Engineer: The target is a SAM-dependent methyltransferase from a Marinilabiliales bacterium, possibly just one domain of it: MSTHSSRENHWNKIYNTKDTTKVSWFQENPSIALELLGKFDIAKTSKIIDVGGGDSRLIDKLIELDYQDVTVLDISRSAINKSRIRLGDDAKKVEWLVVDAAKFKPSTKYDFWYDRAAFHFLTDDDEIDYYINNLNNNITKGGMLILATFSIEGPDQCSGLNIKQYSEKSLNEKLKKHFTKEECFYHDHITPSGGKQNFIYCCFRKK

The starting nanobody, numbered sequentially along the chain, is: EVQLVESGGGLVQAGGSLRLSCVASGIITDEDLMAWYRQPPGNERDWVATIWQDLTAYADSVKGRFTVSRDNAKNTLYLQMNSLEPEDTATYYCWDDEENIWGQGTLVTVSS

Backbone model:
Amino acid sequence: MSTHSSRENHWNKIYNTKDTTKVSWFQENPSIALELLGKFDIAKTSKIIDVGGGDSRLIDKLIELDYQDVTVLDISRSAINKSRIRLGDDAKKVEWLVVDAAKFKPSTKYDFWYDRAAFHFLTDDDEIDYYINNLNNNITKGGMLILATFSIEGPDQCSGLNIKQYSEKSLNEKLKKHFTKEECFYHDHITPSGGKQNFIYCCFRKK
Amino acid sequence: EVQLVESGGGLVQAGGSLRLSCVASGIITDEDLMAWYRQPPGNERDWVATIWQDLTAYADSVKGRFTVSRDNAKNTLYLQMNSLEPEDTATYYCWDDEENIWGQGTLVTVSS
């Protein structure tokens, strides 16, 4: 009998039962993440974390581009194992963390913290506050935080779960004590089925 | 305390086939990521194949010739090796990710 949380069980079921190239959050080419790495001049030796990046193709590109210190965090062991299978021997180059972002206890600080569509599944204020506290304490001074969530114009659910939508203002209000907002922009993600999901991307620099 | 024991190695002529077994002393399931590695004489240990659930991946050098499988009822991981070449000569190891344990290895020698 499983002792896993409801959120963990949900995601493991999705990744165990679905073609992950068909899920709504799939990106064959994570061009925005790669563009931001270049824009903010993130060194190949920088300590990078991709939160919720389990079966994402971003890790494939980071390895290809010779980023040397990459962590992928996901609540779903199944999502992570799909990436490990896909990467073959290259999977040994990555630190894989199977943990709920709402319970993550970082052992180090990160220079680049990327979260696309994981943070917005946290709808409980205590979990949100915990995650924000991790951002405040575990991103290096001058380090970059990228949060990408459904915008106010985007969906209010994903994968049958509620999400919390954000605006530029609401993200800044949560982060302004320890972060300077560098840039926010909107982007429509086109799902594999052709649907449109409006995202807000906000880039913050740690004070 | 899970242990892994490989067997099935031996001397085989080029073009031949062997099937390696790796028996676990504890229960293995489809949720365990398991792999085969090999160490050619005088060289580093190289990845050969990985299995998780119904997904498999192979090193380029063995694709189309080797097949990894497992039988969870027997707590056994298999490596079917066909069309063997002298370059496949190595000690073959199985590995279990959950326990981070290695077997003791089984030697495969492919003669020309």
């Amino acid at each position: 009998m499983s002792t896993h949380s409801s959120r963990e069980n949900h995601w493991n079921k999705i990744y165990n039962t679905k073609d992950t190239t068909k899920v709504s959050w799939f990106q064959e080419n994570p061009s925005i993440a790669l563009e931001l790495l270049g824009k903010f001049d993130i060194a190949k030796t920088s300590k990078i974390i991709d939160v919720g990046g389990g079966d994402s193709r971003l890790i494939d590109k980071l390895i290809e581009l010779d980023y040397q210190d990459v962590t992928v965090l996901d609540i779903s062991r199944s999502a992570i194992n799909k990436s490990r299978i896909r990467l073959g021997d290259d999977a040994k180059k990555v630190e894989w963390l199977v943990v709920d972002a709402a319970k993550f206890k970082p052992s180090t600080k990160y220079d680049f913290w990327y979260d696309r569509a994981a943070f917005h599944f946290l709808t409980d204020d205590d979990e949100i506050d915990y995650y924000i506290n991790n951002l405040n304490n575990n991103i290096t001074k001058g380090g970059m935080l990228i949060l990408a969530t459904f915008s106010i114009e985007g969906p209010d659910q994903c994968s049958g779960l509620n999400i919390k939508q954000y605006s530029e203002k609401s993200l800044n209000e949560k982060l302004k004590k320890h972060f300077t907002k560098e840039e926010c922009f909107y982007h429509d993600h086109i799902t594999p089925s052709g649907g449109k999901q409006n995202f807000i991307y906000c880039c913050f620099r740690k004070k | 305390e899970v242990q892994l024991v490989e067997s099935g190695g031996g001397l085989v002529q080029a073009g031949g086939s062997l099937r390696l077994s790796c028996v676990a002393s504890g229960i293995i399931t489809d949720e365990d990521l398991m792999a085969w590695y090999r160490q050619p004489p005088g060289n580093e240990r190289d990845w050969v194949a990985t299995i998780w659930q119904d997904l498999t991946a192979y090193a380029d050098s063995v694709k189309g010739r080797f097949t990894v499988s497992r039988d969870n009822a027997k707590n056994t991981l298999y490596l079917q090796m066909n069309s063997l070449e002298p370059e496949d000569t190595a000690t073959y190891y199985c590995w279990d990710d959950e326990e981070n344990i290695w077997g003791q290895g089984t030697l495969v020698t492919v003669s020309s």

Analyst: All structures and outcomes here are computed predictions, with no experimental measurement behind them.

Engineer: Does the W52Y mutant show enhanced affinity over the starting design?

Analyst: No, predicted affinity is comparable. W52, in the binder's CDR2, lies against the target's S78, N81, K82 and I85. Tyrosine keeps N81, gives up K82 and I85, and hydrogen-bonds to S78, as the binder's E31 now does too. The new bonds may offset the smaller ring's lost packing. The starting design remains the parent.

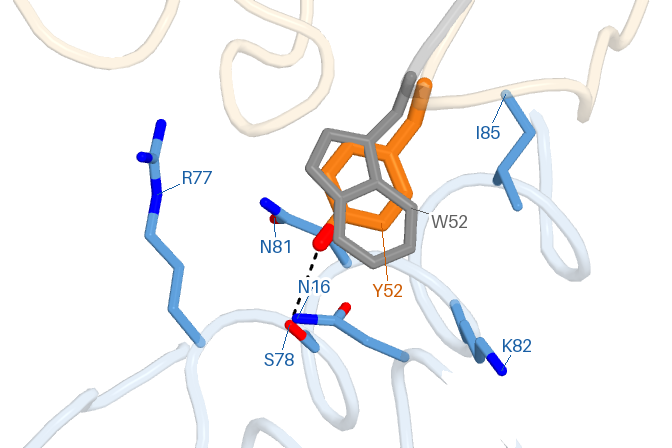
W52Y near target S78, N81, K82 and I85, with the old side chain gray, the new one orange and target residues blue. Here and below, any dashes link polar atoms that lie close in one sampled model; the description keeps to bonds found in a majority of the models.

Engineer: What does L55E+D97Q do to affinity for the target?

Analyst: It is predicted to reduce it sharply. In the parent, L55 in CDR2 covers target I85, and D97 in CDR3 forms a salt bridge with target R84. The mutant has no reliable bound arrangement. Putting a charge beside isoleucine and removing one beside arginine could both hurt, but their effects can't be separated.

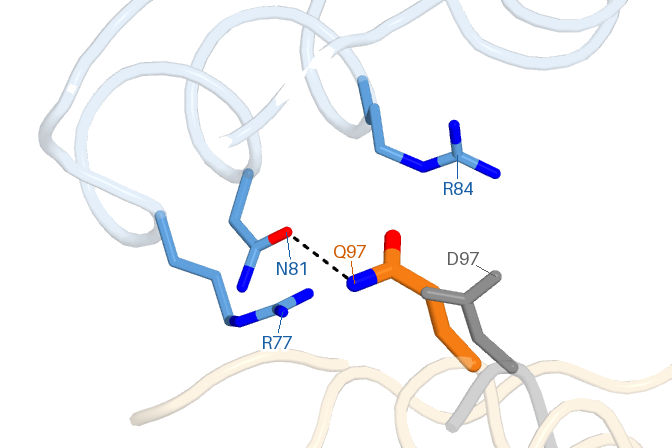
D97Q with target R77, N81 and R84.

Engineer: Is E31D+E98G a gain, a loss or neutral for binding?

Analyst: A predicted gain, so this becomes the parent. Binder position 31, in CDR1, only grazes target N81 with either side chain. In CDR3, glycine gives up E98's salt bridge to target R77 and makes no lasting contact. The contacts don't explain the improvement, and neither substitution can take the credit alone, but that bridge appears dispensable.

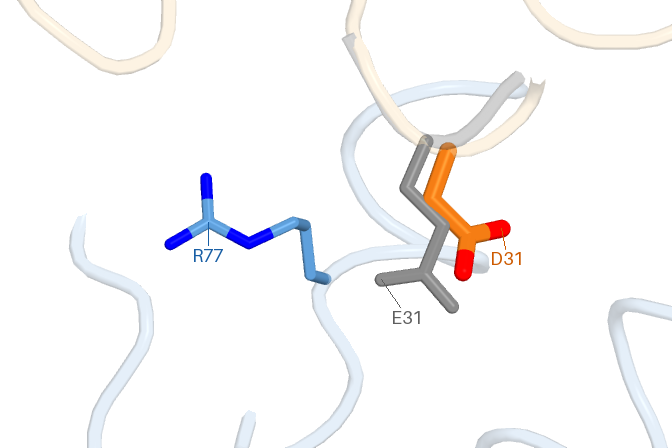
E31D with target R77.

Engineer: Would you expect L33S to help this binder engage the target?

Analyst: No, it is expected to hinder engagement severely. L33 in CDR1 rests against the target's N81 and R84, and with serine the binder can't be placed with confidence. Even polar residues offer surface to pack against, such as the carbon stem of arginine, and serine is probably too small and polar to cover it.

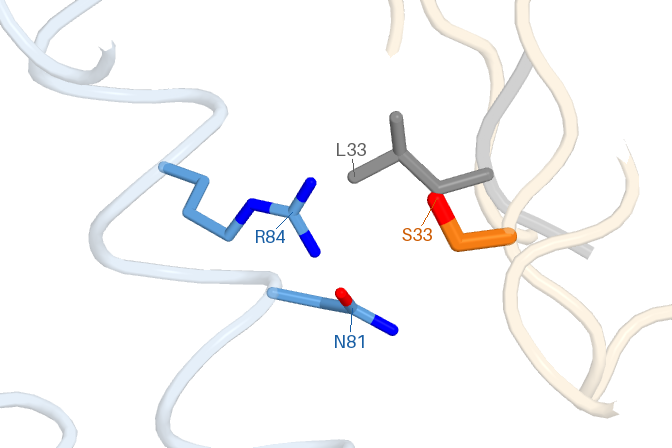
L33S beside target N81 and R84.

Engineer: Is binding better after L33Q+T50L, or not?

Analyst: No, it's predicted to be far worse. The parent's L33 meets target N81 and R84, while its T50, in CDR2, meets target I85. No dependable complex emerges for the mutant. Glutamine may be too polar, or leucine too bulky, and either could account for the loss.

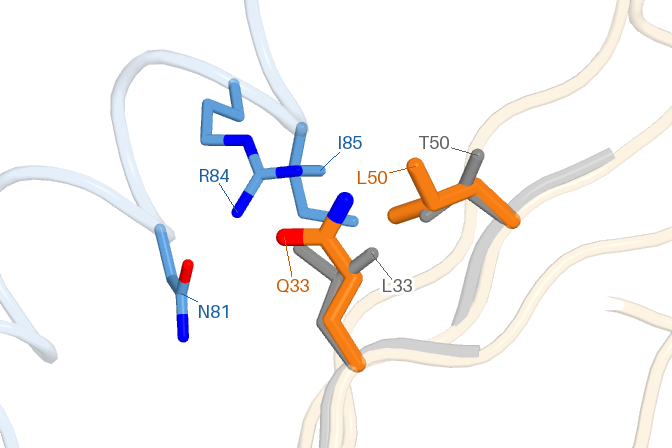
L33Q+T50L laid onto the parent's pose, with target N81, R84 and I85.

Engineer: Does D97E enhance affinity over the parent?

Analyst: No, computed affinity is greatly diminished. The binder's D97 pairs with target R84, and although glutamate keeps the charge, the mutant's placement becomes uncertain. A salt bridge depends on distance and angle, so the extra methylene may carry the carboxylate out of position.

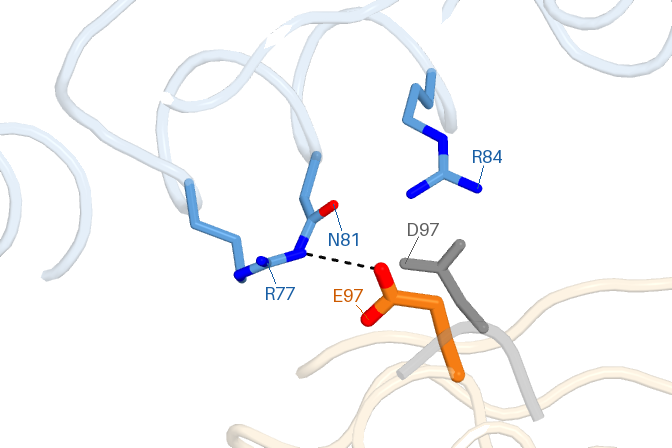
D97E with target R77, N81 and R84.

Engineer: What does L55V do to affinity?

Analyst: It reduces predicted affinity. Both leucine and valine at this CDR2 position touch target I85, so the partner is unchanged. Valine is shorter and branches closer to the backbone, which may let it cover that hydrophobic side chain less well.

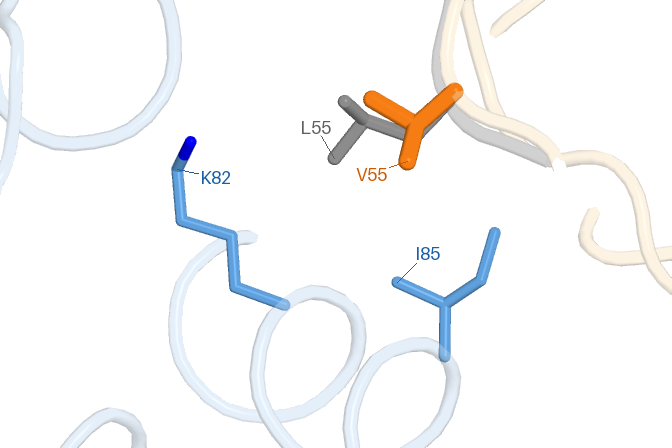
L55V near target K82 and I85.

Engineer: Label A57L as a gain, a loss or neutral for binding.

Analyst: A large predicted loss. A57 in CDR2 sets its methyl group against target I85, whereas the leucine mutant finds no convincing fit. There is probably little spare room here, so a larger hydrophobic group could push the surfaces apart.

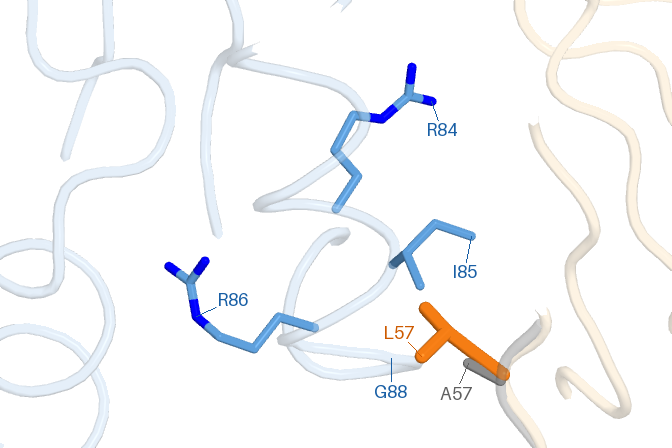
A57L laid onto the parent's pose, with target R84, I85, R86 and G88.

Engineer: Would you expect D32N+W52F to help engagement?

Analyst: No, modelled engagement seems about the same. Binder position 32, in CDR1, has no stable target contact before or after. F52 keeps tryptophan's packing on target S78, N81 and K82 but loses I85. A smaller aromatic ring again looks tolerable, though the two substitutions could be offsetting each other. The parent stays as it is.

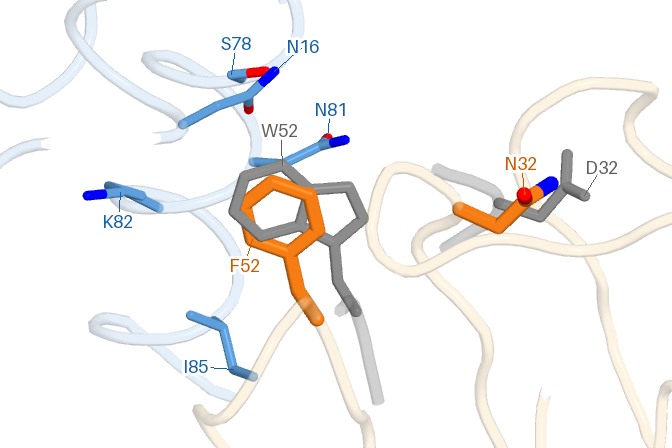
D32N+W52F with target N16, S78, N81, K82 and I85.

Engineer: Is binding better after T50L+W95Q, or not?

Analyst: No, predicted binding is much worse. In the parent, T50 sits against target I85, and W95 in CDR3 just brushes target R84. The mutant has no trustworthy position on the target. Both mutants containing T50L fare badly, which suggests crowding near I85, but neither tests that substitution alone. Removing the large tryptophan could also unsettle the binder's own surface.

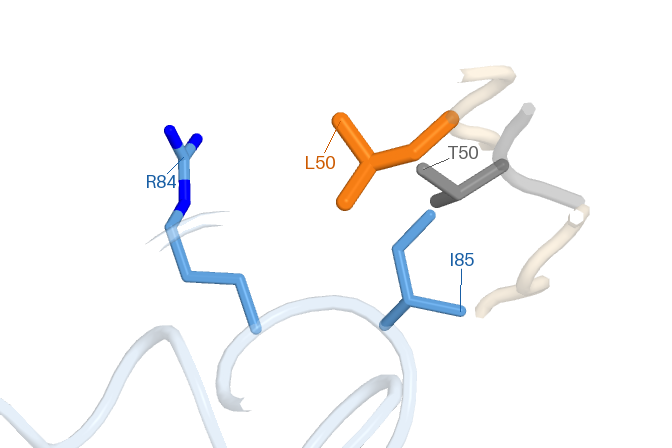
T50L with target R84 and I85.

Engineer: Does the L33F mutant show enhanced affinity over the parent?

Analyst: Yes, predicted affinity is enhanced. Phenylalanine keeps leucine's contacts with target N81 and R84 and also reaches I85. Its broad nonpolar ring plausibly covers more of the target helix that bears them, joining CDR1 to the CDR2 cluster around that isoleucine. The parent is now E31D+L33F+E98G.

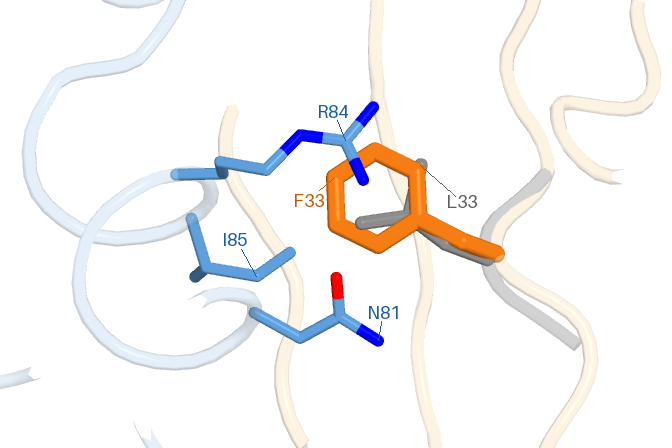
L33F with target N81, R84 and I85.

Engineer: What does T50M+Q53Y do to affinity for the target?

Analyst: It greatly reduces computed affinity. Methionine still touches target I85, as threonine does. At position 53 in CDR2, tyrosine replaces glutamine's hydrogen bond to target N16 with simple packing. The binder's D31 also gains a salt bridge to target R77, which isn't enough to rescue the mutant. The missing hydrogen bond, the added bulk at 50, or both may be responsible.

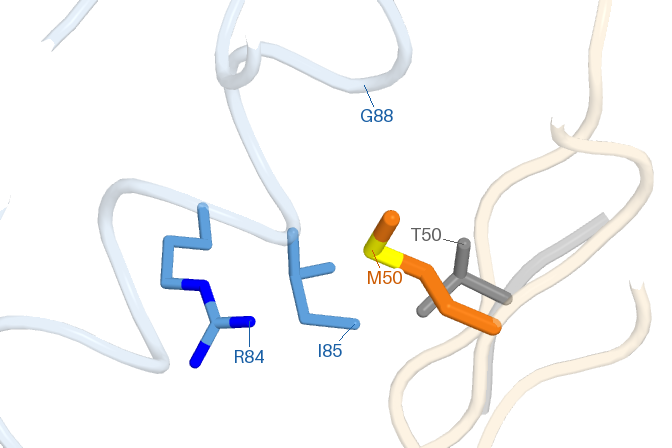
T50M with target R84, I85 and G88.

Engineer: Is A57I a gain, a loss or neutral for binding?

Analyst: A heavy loss in the prediction. The parent's alanine fits against target I85, but with isoleucine there is no well-defined complex. This matches A57L and strengthens the inference that the space suits a small side chain, however well a larger one matches its partner's hydrophobic character.

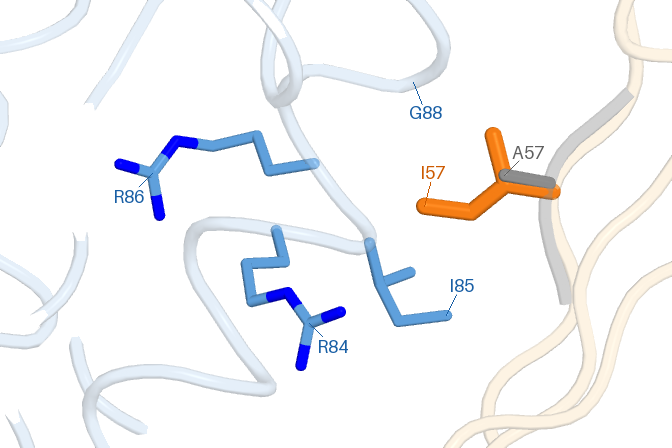
A57I laid onto the parent's pose, with target R84, I85, R86 and G88.

Engineer: Would you expect D32N by itself to help this binder engage the target?

Analyst: Yes, it is expected to help, and it joins the parent. Neither aspartate nor asparagine keeps a lasting contact with the target, so the contacts offer no explanation. Removing a negative charge might alter the shape or electrostatics of CDR1. The neutral result for D32N+W52F could mean that W52F has a cost, but that mutant also comes from a different parent.

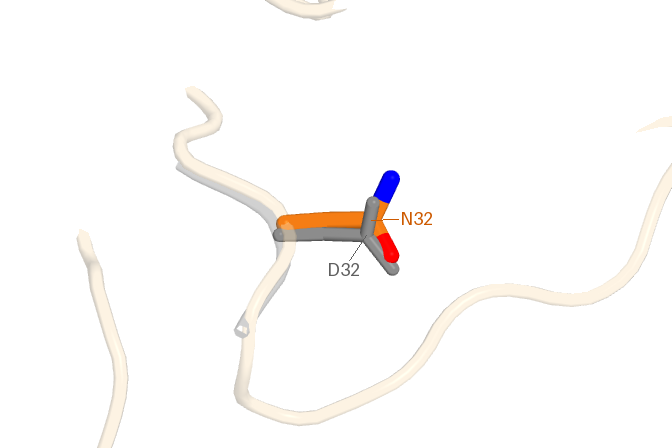
D32N, with no target residue near enough to be drawn.

Engineer: Is binding better after F33Y, or not?

Analyst: No, modelled binding is worse. Tyrosine still lies against target N81 and R84 but loses phenylalanine's contact with I85, and the binder's W52 loses I85 as well. The added hydroxyl needs room and a polar partner, and accommodating it may shift both rings away from the isoleucine.

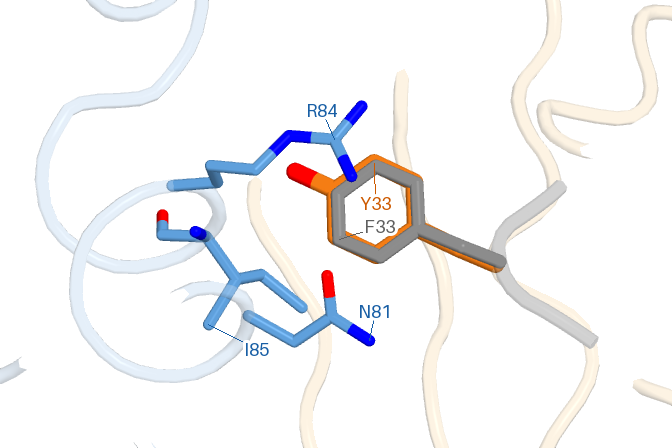
F33Y with target N81, R84 and I85.

Engineer: Does D97N show enhanced affinity over the parent?

Analyst: No, predicted affinity is diminished. The salt bridge to target R84 becomes a hydrogen bond. Asparagine is almost the same size and shape as aspartate, so it still reaches the arginine, and the loss probably reflects the missing negative charge. Together with D97E, this suggests that charge and length both matter.

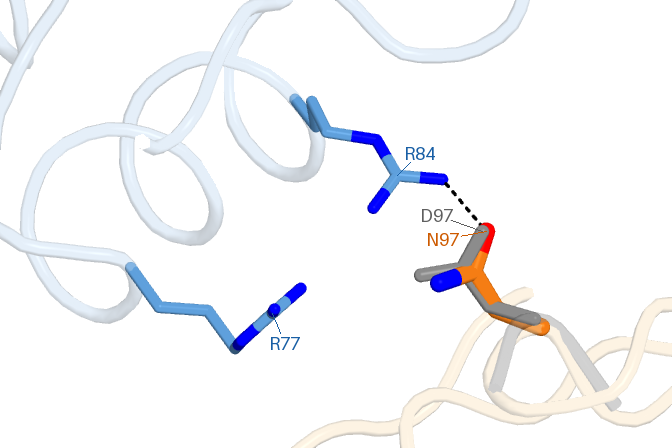
D97N with target R77 and R84.

Engineer: What does Q53N+W95E do to affinity?

Analyst: It lowers predicted affinity steeply. The shorter asparagine only skims target N16, losing glutamine's hydrogen bond. At binder position 95, tryptophan's light touch on target R84 disappears, and glutamate forms no lasting contact despite its complementary charge. The binder's W52 also comes away from target I85. Lost reach at 53 and lost structural support at 95 are both plausible causes, and this mutant can't distinguish them.

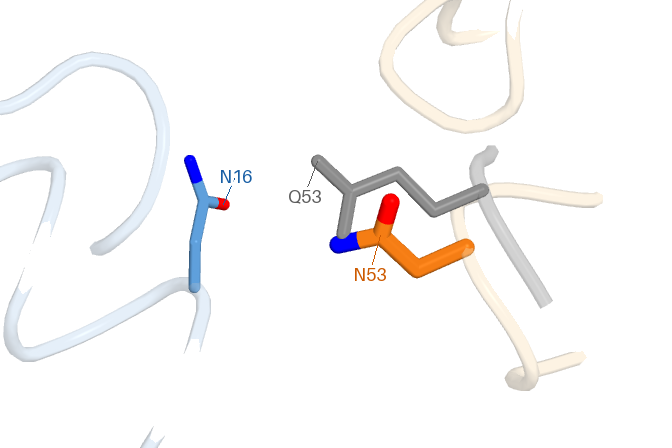
Q53N with target N16.

Engineer: Label D97W as a gain, a loss or neutral for binding.

Analyst: A large predicted loss. Tryptophan rests against target N81 and R84, but the salt bridge to R84 is gone, and the binder's A57 no longer meets target I85. The new packing apparently can't replace the charge pair, and the bulky ring may tilt the binder enough to disturb CDR2.

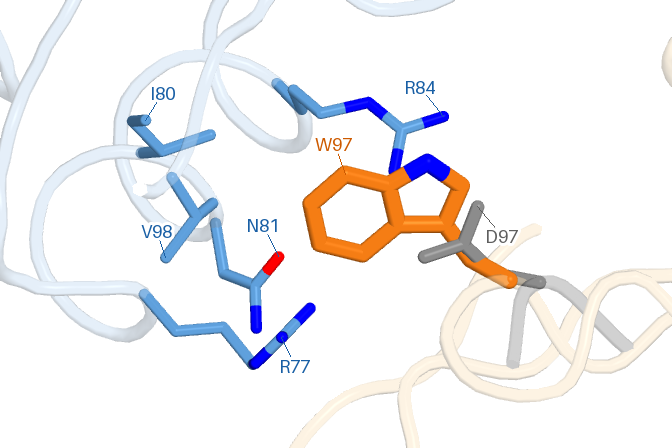
D97W with target R77, I80, N81, R84 and V98.

Engineer: Which design is the best overall?

Analyst: The one carrying E31D+D32N+L33F+E98G. It is predicted to bind far better than the starting design, and its interface is modelled with confidence. Its sequence is: EVQLVESGGGLVQAGGSLRLSCVASGIITDDNFMAWYRQPPGNERDWVATIWQDLTAYADSVKGRFTVSRDNAKNTLYLQMNSLEPEDTATYYCWDDGENIWGQGTLVTVSS

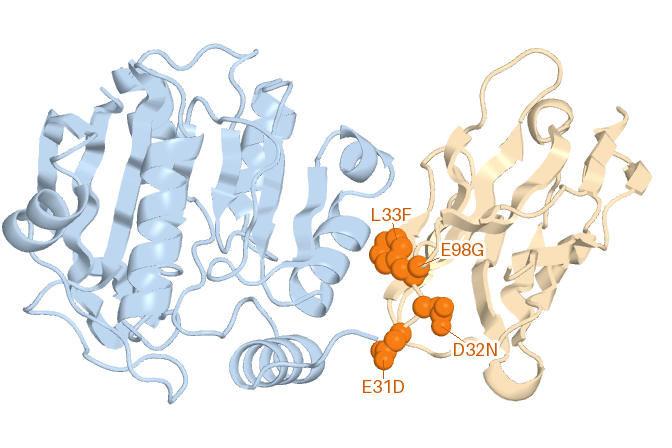
The whole final complex, with the target pale blue, the binder pale orange and the side chains changed by E31D+D32N+L33F+E98G as orange spheres.

Engineer: What does this target want from a binder?

Analyst: The predictions favor a close, largely nonpolar fit around target I85, beside a well-placed salt bridge to target R84. On the binder, position 33 does best with phenylalanine, which spans target N81, R84 and I85. Leucine and tyrosine do less well, and serine does much worse. Position 55 prefers leucine to valine, and 57 should stay as small as alanine. Threonine is the safest choice at 50, though larger residues appear there only alongside other substitutions. Position 52 has an aromatic ring throughout, with tryptophan covering the most target residues and tyrosine doing about as well. At 97 the predictions favor aspartate, and longer, neutral or bulky replacements all lose ground.

Around that core, the binder's framework W47 lies against target G88 and D89, though no mutant tests it, and its Q53 hydrogen-bonds to target N16. Q53 and W95 seem worth keeping, on the limited evidence of double mutants. Asparagine is favored over aspartate at 32 without any direct contact, and a salt bridge to target R77 appears unnecessary. The main things to avoid are crowding or uncovering target I85, adding polar groups next to it, and disturbing the charge pair with target R84.